# Editing an antibody Fv against ribosomal protein uL29

The target was large ribosomal subunit protein uL29 from Metallosphaera tengchongensis: MKSRDHHRGRRAVSKLSKELRNKSDEELKKRLEELEADLIKNRAEARMGTLKNTSLIRNKRKEVAKILTIMGERKRSKRQST

The starting antibody Fv was: VH: EVQLQQSGAELVKPGASVKLSCKASGYTSRYYYIHWVKQRPGRGLEWIGRILPFLGLTKYNEKFKSKATLTVDKPSSTAYMQLSSLTSEDSAVYYCAREHFLGDPTFDYWGQGTTLTVSS VL: QAVVTQESALTTSPGETVTLTCRSSTGAVLDGNDVNWVQEKPDHLFTGLIGGTSNRLPGVPARFSGSLIGNKAALTITGAQTEDEAIYFCALYISNLWVFGGGTKLTVL

Computed backbone of the complex, before any changes:
């Protein structure tokens, strides 16, 4: 559930999060660029009334946040290693 | 509250390099690009590129890819643009502008501009 | 390379409605081009007005509105005021690049 007591809840980290953590920084950068383009397109579709499901936009924003978190963690880890 | 404070005017010689700065304050930078834009009199605006300060990720207009290098110093919340091999064509006012990465692409806050003069 | 074209100059009077346009060399301007309008006042004072074709930024007066008209983006000032005398730039997102227009100098007499 919330945080700490039974870390088996950490397997509730989505399949997407696991997949993202297996990607290189370069692959994550490429995915960020794709998500940016998709969000621009989806917002334009929403303005035209041709995108009914706003969950698409929300889900892509969540993916961006996960990628930024992963890359930020890696950047901090790199400062401590070679 | 939100401010983009740019460095002061520069007078430089052809062939030199210069580094212009844009200090951001009043917000957290995690989801914001800093864009750089060139203005010459009578020639409108030209988009140079942008950087995501949180990760240092850059994107350039191909026209400027060999001229400009965008960097950031995260502790000071300062974005930099280095211009190399300066010529008179680089004399211009240079602006930084903010855009929310996750929102509608909007250039909401602009710096005051830095005037660069390249003369012999 | 894409070119974005604006009227070089327009003149209006206080209280009048004026429309500035923004055209793309690549075709019709669409919502996917994420039209931005930016105002430049004397001494290089830049202020964002509109993003996403029609979304006014916070603090922007309601007399400013953005739209798509025909194949172009448009900035309409309904009831122009003397302080609206400025240069107005549009920016379009085209082929993963931002392209600015040449700017329209609006004179309010």
């Amino acid at each position: 559930m919330k945080s700490r007591d039974h870390h088996r809840g950490r397997r509730a980290v989505s399949k997407l999060s696991k997949e993202l953590r297996n990607k290189s920084d370069e692959e994550l950068k490429k995915r960020l660029e794709e998500l940016e383009a998709d969000l621009i397109k989806n917002r334009a579709e929403a303005r035209m009334g041709t995108l009914k499901n706003t969950s698409l936009i929300r889900n892509k924003r969540k993916e961006v946040a996960k990628i930024l978190t992963i890359m930020g963690e890696r950047k901090r880890s790199k400062r401590q290693s070679t | 509250e939100v401010q983009l404070q740019q460095s002061g005017a520069e007078l430089v010689k052809p062939g030199a390099s210069v580094k212009l700065s844009c200090k951001a304050s009043g917000y957290t930078s995690r989801y914001y690009y800093i864009h750089w834009v060139k203005q010459r009199p009578g020639r409108g605006l030209e988009w140079i590129g942008r950087i995501l300060p949180f990760l240092g990720l850059t994107k350039y207009n191909e026209k400027f890819k060999s001229k400009a290098t965008l960097t950031v110093d995260k502790p000071s919340s300062t974005a930099y643009m280095q211009l190399s091999s300066l010529t008179s064509e680089d004399s211009a006012v240079y602006y930084c502008a903010r855009e929310h990465f996750l929102g509608d692409p909007t250039f909401d806050y602009w710096g005051q501009g830095t005037t660069l003069t390249v003369s012999s | 390379q894409a070119v974005v074209t604006q009227e070089s100059a327009l003149t209006t009077s206080p209280g009048e409605t004026v429309t500035l346009t923004c055209r793309s060399s690549t075709g019709a301007v669409l919502d996917g081009n994420d039209v931005n309008w930016v105002q430049e006042k004397p001494d290089h004072l830049f202020t964002g007005l509109i993003g996403g074709t029609s979304n006014r930024l916070p603090g922007v007066p309601a007399r400013f509105s953005g739209s798509l008209i025909g194949n172009k983006a448009a900035l309409t000032i309904t009831g122009a005021q003397t302080e609206d005398e400025a240069i107005y730039f549009c920016a379009l997102y085209i082929s993963n690049l931002w392209v600015f227009g040449g700017g329209t100098k609006l004179t309010v007499l």

The site was a helical surface combining charged residues (Glu36, Arg43, Arg47, Arg61) with nonpolar ones (Ile40, Val64, Leu68, Met71). Antibody residues are marked VH or VL and numbered sequentially along each chain; unmarked residues belong to the target.

All structures here were modeled, so every effect on binding is a prediction, not a measurement. Each variant was built on and compared with the baseline, the best design up to that point.

## Variant 1

VH Phe54Trp with VH Phe101Asn was far inferior to the baseline by the score. VH Phe54 had packed against Leu68, and VH Phe101 against Leu32, Glu36 and Val64. The variant could not be placed reliably on the target. Enlarging one ring or replacing the other with a polar amide may have disrupted the nonpolar packing.

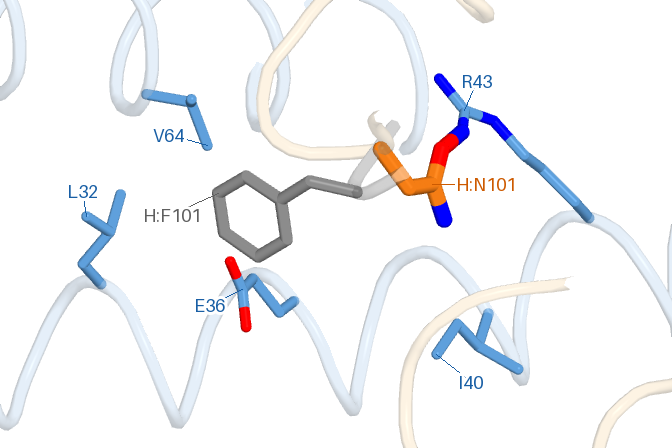
VH Phe101Asn is shown with the old side chain in gray, the new in orange, and target Leu32, Glu36, Ile40, Arg43 and Val64 in blue. Throughout, dashed lines are the polar contacts of just the one model drawn; the text follows the consensus of the predictions, so the two can differ.

## Variant 2

VH Gly103Glu, in CDR-H3, proved superior and became the baseline. The glutamate kept glycine's backbone hydrogen bond to Arg43 and added a salt bridge to Arg61. An acid beside these arginines plausibly outweighed the loss of VH Phe101's contact with Leu32.

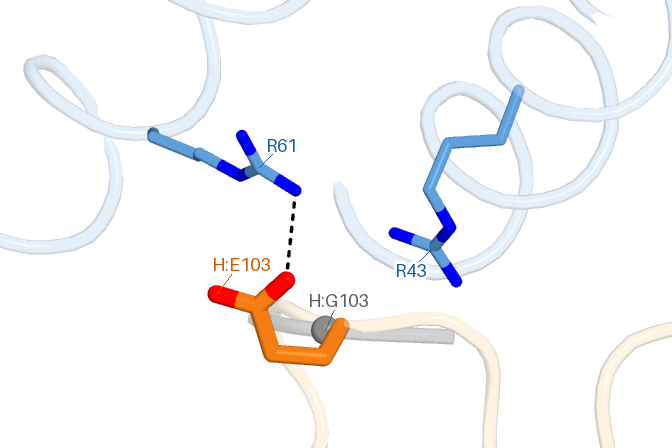
VH Gly103Glu is shown with target Arg43 and Arg61.

## Variant 3

Combining VL Gly32Leu and VL Asn96Lys gave a superior score, and both edits were carried forward. VL Leu32 only grazed Ile40 and Ala44, as the glycine had. VL Lys96 brushed Ala37, whereas the asparagine had made no lasting contact. These faint contacts did not explain the gain or single out either edit.

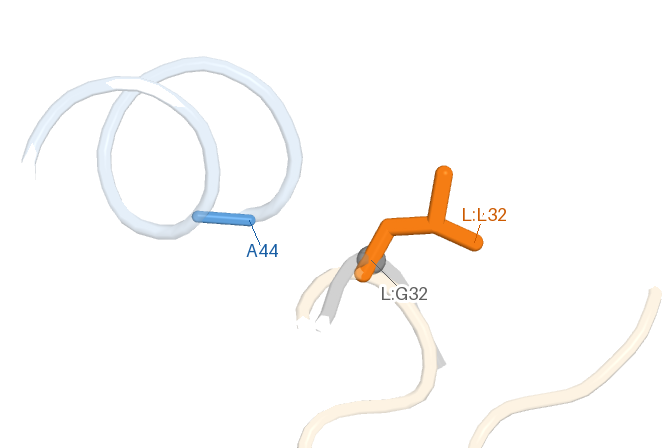
VL Gly32Leu is shown with target Ala44.

## Variant 4

VL Thr53Ser left the score essentially unchanged and was not kept. Removing the methyl group from this CDR-L2 residue ended a marginal contact with Arg47, which apparently mattered little.

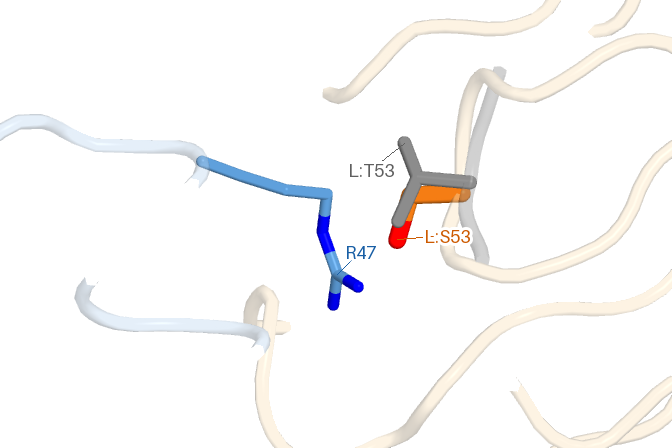
VL Thr53Ser is shown with target Arg47.

## Variant 5

VH Tyr33Lys, VL Asp31Glu and VL Tyr93Phe together scored level with the baseline, which stood. VH Lys33 replaced tyrosine's hydrogen bond and packing at Glu36 with a salt bridge. VL Glu31 reproduced the aspartate's contacts with Ala44, Arg47 and Met48, while VL Phe93 retained Ile40 and added Ala37. Elsewhere, VH Lys59 paired with Glu33, and VH Glu99 no longer lay near Glu36. The tie could reflect equivalent interactions or offsetting effects.

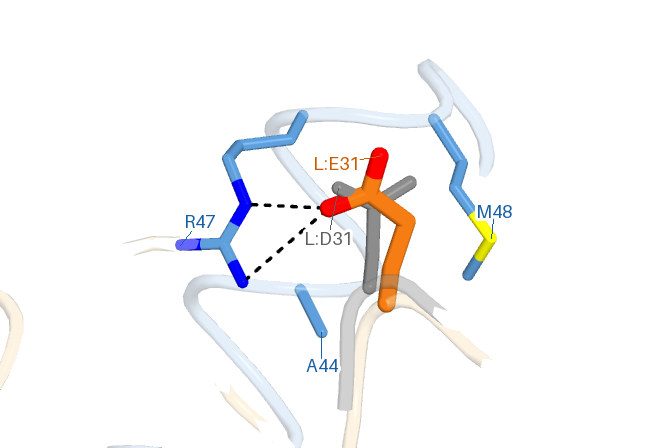
VL Asp31Glu is shown with target Ala44, Arg47 and Met48.

## Variant 6

By the score, VL Asp31Ala was superior, and it entered the baseline. The aspartate had packed on Ala44 and Met48 and held Arg47 through a salt bridge and a backbone hydrogen bond. Alanine kept only the Met48 contact. Stripping water from a carboxylate can cost more than its salt bridge repays, but the contacts alone did not explain this gain.

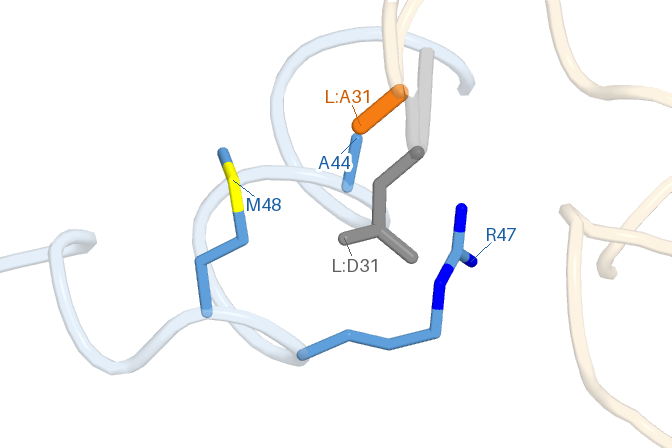
VL Asp31Ala is shown with target Ala44, Arg47 and Met48.

## Variant 7

The CDR-H1 pair VH Arg30Leu and VH Tyr31Met was far inferior and was discarded. VH Arg30 had packed on Leu68 and hydrogen-bonded to Thr69 and the Ala65 backbone; leucine, with no side-chain donor, made no stable contact. VH Met31 still packed on Leu68, as tyrosine had. Losing the arginine was the likelier cause, although it was not tested alone and CDR-H2 contacts also shifted.

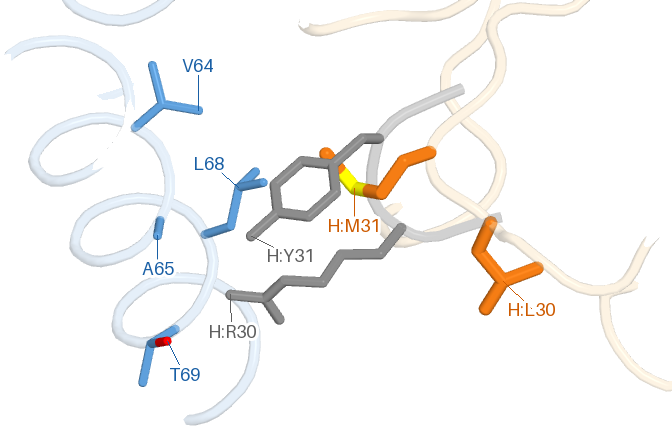
VH Arg30Leu and VH Tyr31Met are shown with target Val64, Ala65, Leu68 and Thr69.

## Variant 8

With VH Tyr31Arg, VH Leu57Gln and VH Asp104Asn, the score was far inferior, and the baseline remained. VH Tyr31 had packed on Leu68 and VH Leu57 on Met71, while VH Asp104 had formed salt bridges with Arg43 and Arg47. No dependable binding geometry emerged. Putting polar groups against nonpolar surface and neutralizing an acid beside arginines could each have contributed.

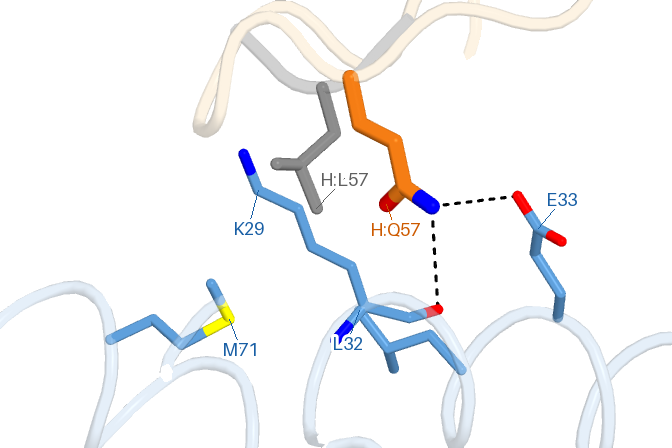
VH Leu57Gln is shown with target Lys29, Leu32, Glu33 and Met71.

## Variant 9

VH Ile34Met, VH Phe54Tyr and VH Glu103Gly produced an inferior score, so none was retained. VH position 34 stayed clear of the target, and VH Tyr54 preserved the Leu68 packing. VH Gly103 kept the backbone bond to Arg43, the glutamate's only steady contact in this baseline. Elsewhere, VH Thr58 lost Lys29, and VL Tyr93 and VL Lys96 lost Ala37. Removing the acid was a plausible cause, since it reversed the gain of variant 2.

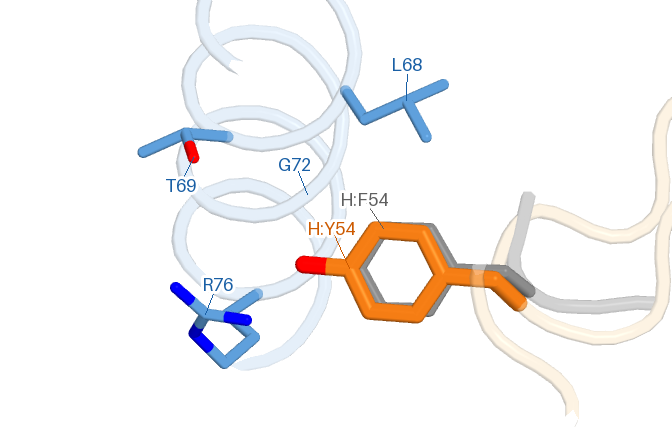
VH Phe54Tyr is shown with target Leu68, Thr69, Gly72 and Arg76.

## Variant 10

VL Asp34Asn scored on a par with the baseline and was set aside. The aspartate had packed on Ile40; asparagine only skimmed Ile40 and Arg47. VH Glu103 lost its backbone bond to Arg43, and VH Asp104 exchanged its salt bridge there for packing. The charge at VL position 34 seemed dispensable.

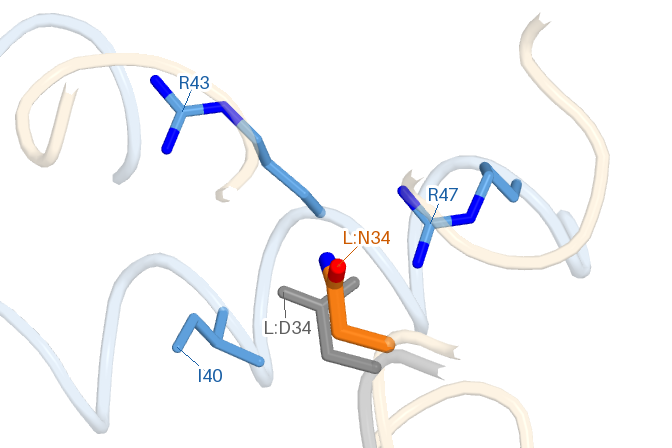
VL Asp34Asn is shown with target Ile40, Arg43 and Arg47.

## Variant 11

VH Phe54Tyr, VH Glu99Thr and VL Asp34Asn were jointly superior and formed the new baseline. VH Tyr54 extended the ring's packing from Leu68 to Gly72. VH Thr99 made no persistent contact, but removed a negative charge close to Glu36. VL Asn34 again touched Ile40 and Arg47 lightly. Meanwhile, VH Phe101 reached Leu68, and VH Glu103 took over the Arg43 salt bridge from VH Asp104.

Since the VL edit had been neutral alone, reduced repulsion or broader packing probably helped, but the two could not be separated.

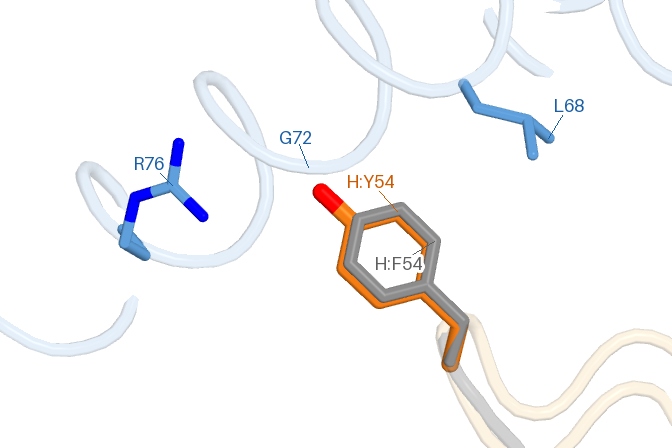
VH Phe54Tyr is shown with target Leu68, Gly72 and Arg76.

## Variant 12

VL Asn34Leu made no appreciable difference to the score and was not adopted. Leucine turned a light touch on Ile40 into packing, and VH Asp104 regained its Arg43 salt bridge. However, the bridges from VH Arg50 to Glu36 and VH Lys59 to Glu33 disappeared, so gains and losses may have canceled.

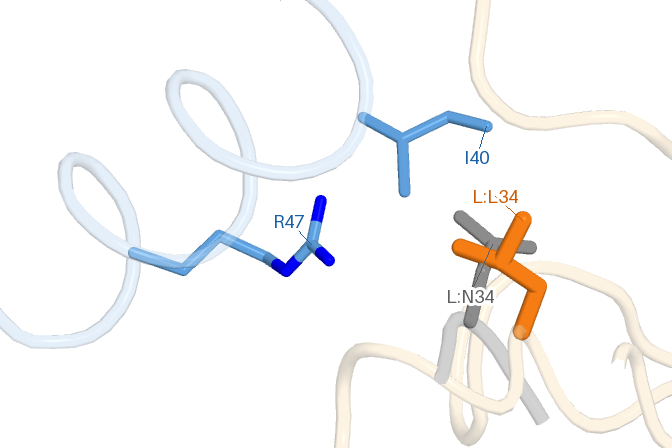
VL Asn34Leu is shown with target Ile40 and Arg47.

## Variant 13

The score placed VH Tyr33Val with VH Leu55Phe as inferior, leaving the baseline intact. Valine, short and lacking a hydroxyl, lost tyrosine's hydrogen bond and packing at Glu36. VH Phe55 retained leucine's contact with Leu68 but not with Met71. VH Arg30 also lost Ala65, Leu68 and Thr69, and VH Lys74 approached the like-charged Arg76. The changes suggested a shifted fit, which either edit could have caused.

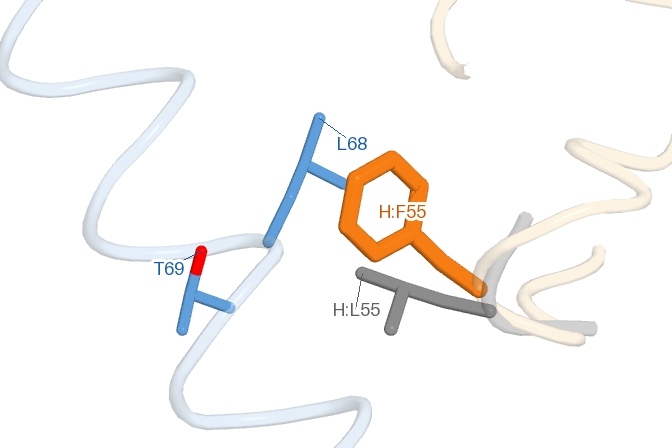
VH Leu55Phe is shown with target Leu68 and Thr69, with the old binder superimposed on the new pose.

## Variant 14

VH Tyr54Gln plus VL Ala31Glu roughly tied the baseline and was not kept. Glutamine gave up the ring's packing on Leu68 and Gly72, and VH Phe101 also left Leu68. VL Glu31 kept alanine's contacts with Ala44 and Met48 and restored the salt bridge and backbone bond to Arg47. Either the effects offset each other or both were small.

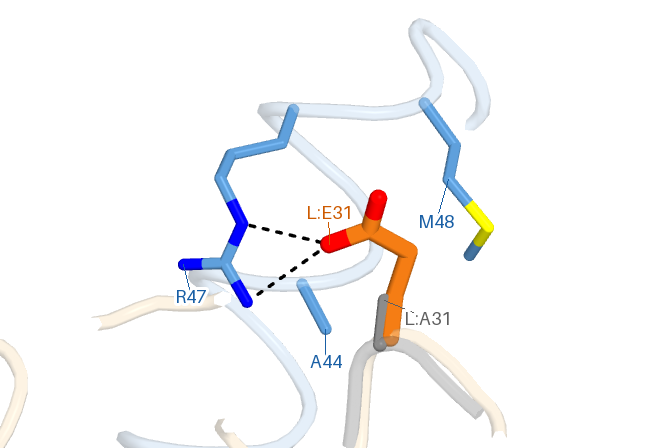
VL Ala31Glu is shown with target Ala44, Arg47 and Met48.

## Variant 15

For VL Asn34Ser the score was again about equal, and the baseline held. Serine still grazed Ile40 but no longer Arg47. VL Lys96 gained packing on Glu33, while VH Arg50 lost its bridge to Glu36. VL position 34 thus appeared tolerant of varied chemistry.

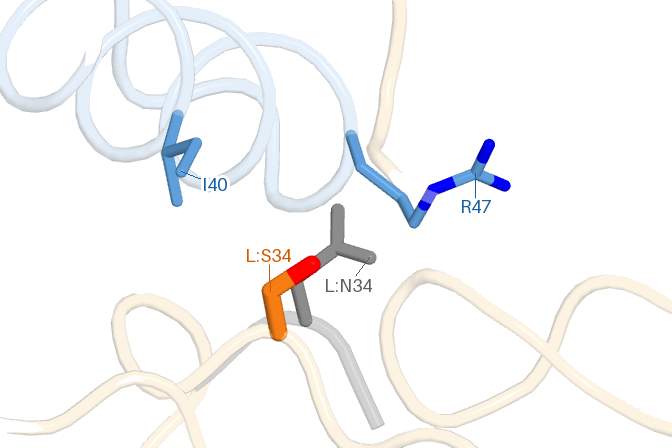
VL Asn34Ser is shown with target Ile40 and Arg47.

## What the target favors

Variant 11 was the best design, far superior to the start by the score and with a confidently modeled interface. It carried VH Phe54Tyr, Glu99Thr and Gly103Glu, with VL Asp31Ala, Gly32Leu, Asp34Asn and Asn96Lys.

Its sequence was: VH: EVQLQQSGAELVKPGASVKLSCKASGYTSRYYYIHWVKQRPGRGLEWIGRILPYLGLTKYNEKFKSKATLTVDKPSSTAYMQLSSLTSEDSAVYYCARTHFLEDPTFDYWGQGTTLTVSS VL: QAVVTQESALTTSPGETVTLTCRSSTGAVLALNNVNWVQEKPDHLFTGLIGGTSNRLPGVPARFSGSLIGNKAALTITGAQTEDEAIYFCALYISKLWVFGGGTKLTVL

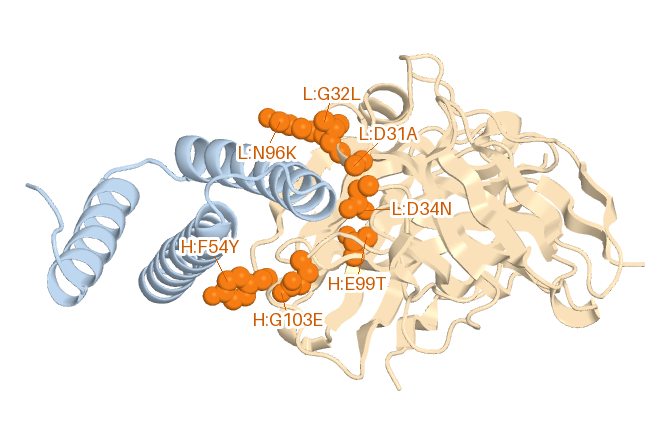
The whole final complex is shown with the target in pale blue, the binder in pale orange, and side chains differing from the start as orange spheres.

The predictions favored acids at VH positions 103 and 104, facing Arg43, Arg47 and Arg61; only the benefit at 103 was isolated. They also favored aromatic and aliphatic side chains over Val64, Leu68 and Met71, supplied by VH Tyr31, Tyr54, Leu55, Leu57, Phe101 and Leu102. Beside this patch, VH Arg30 provided hydrogen bonds to Ala65 and Thr69.

Glu36 was served by a hydrogen-bond donor or positive charge at VH position 33, by VH Arg50, and probably by a neutral VH position 99. VH Pro105 and VL Tyr93 covered Ile40. At VL position 31, alanine was preferred to aspartate, while VL position 34 was permissive.

The predictions argued against stripping the CDR-H3 acids, replacing VH Arg30 or VH Tyr33 with aliphatic residues, or making VH positions 31, 57 and 101 strongly polar, although each warning came from combined edits.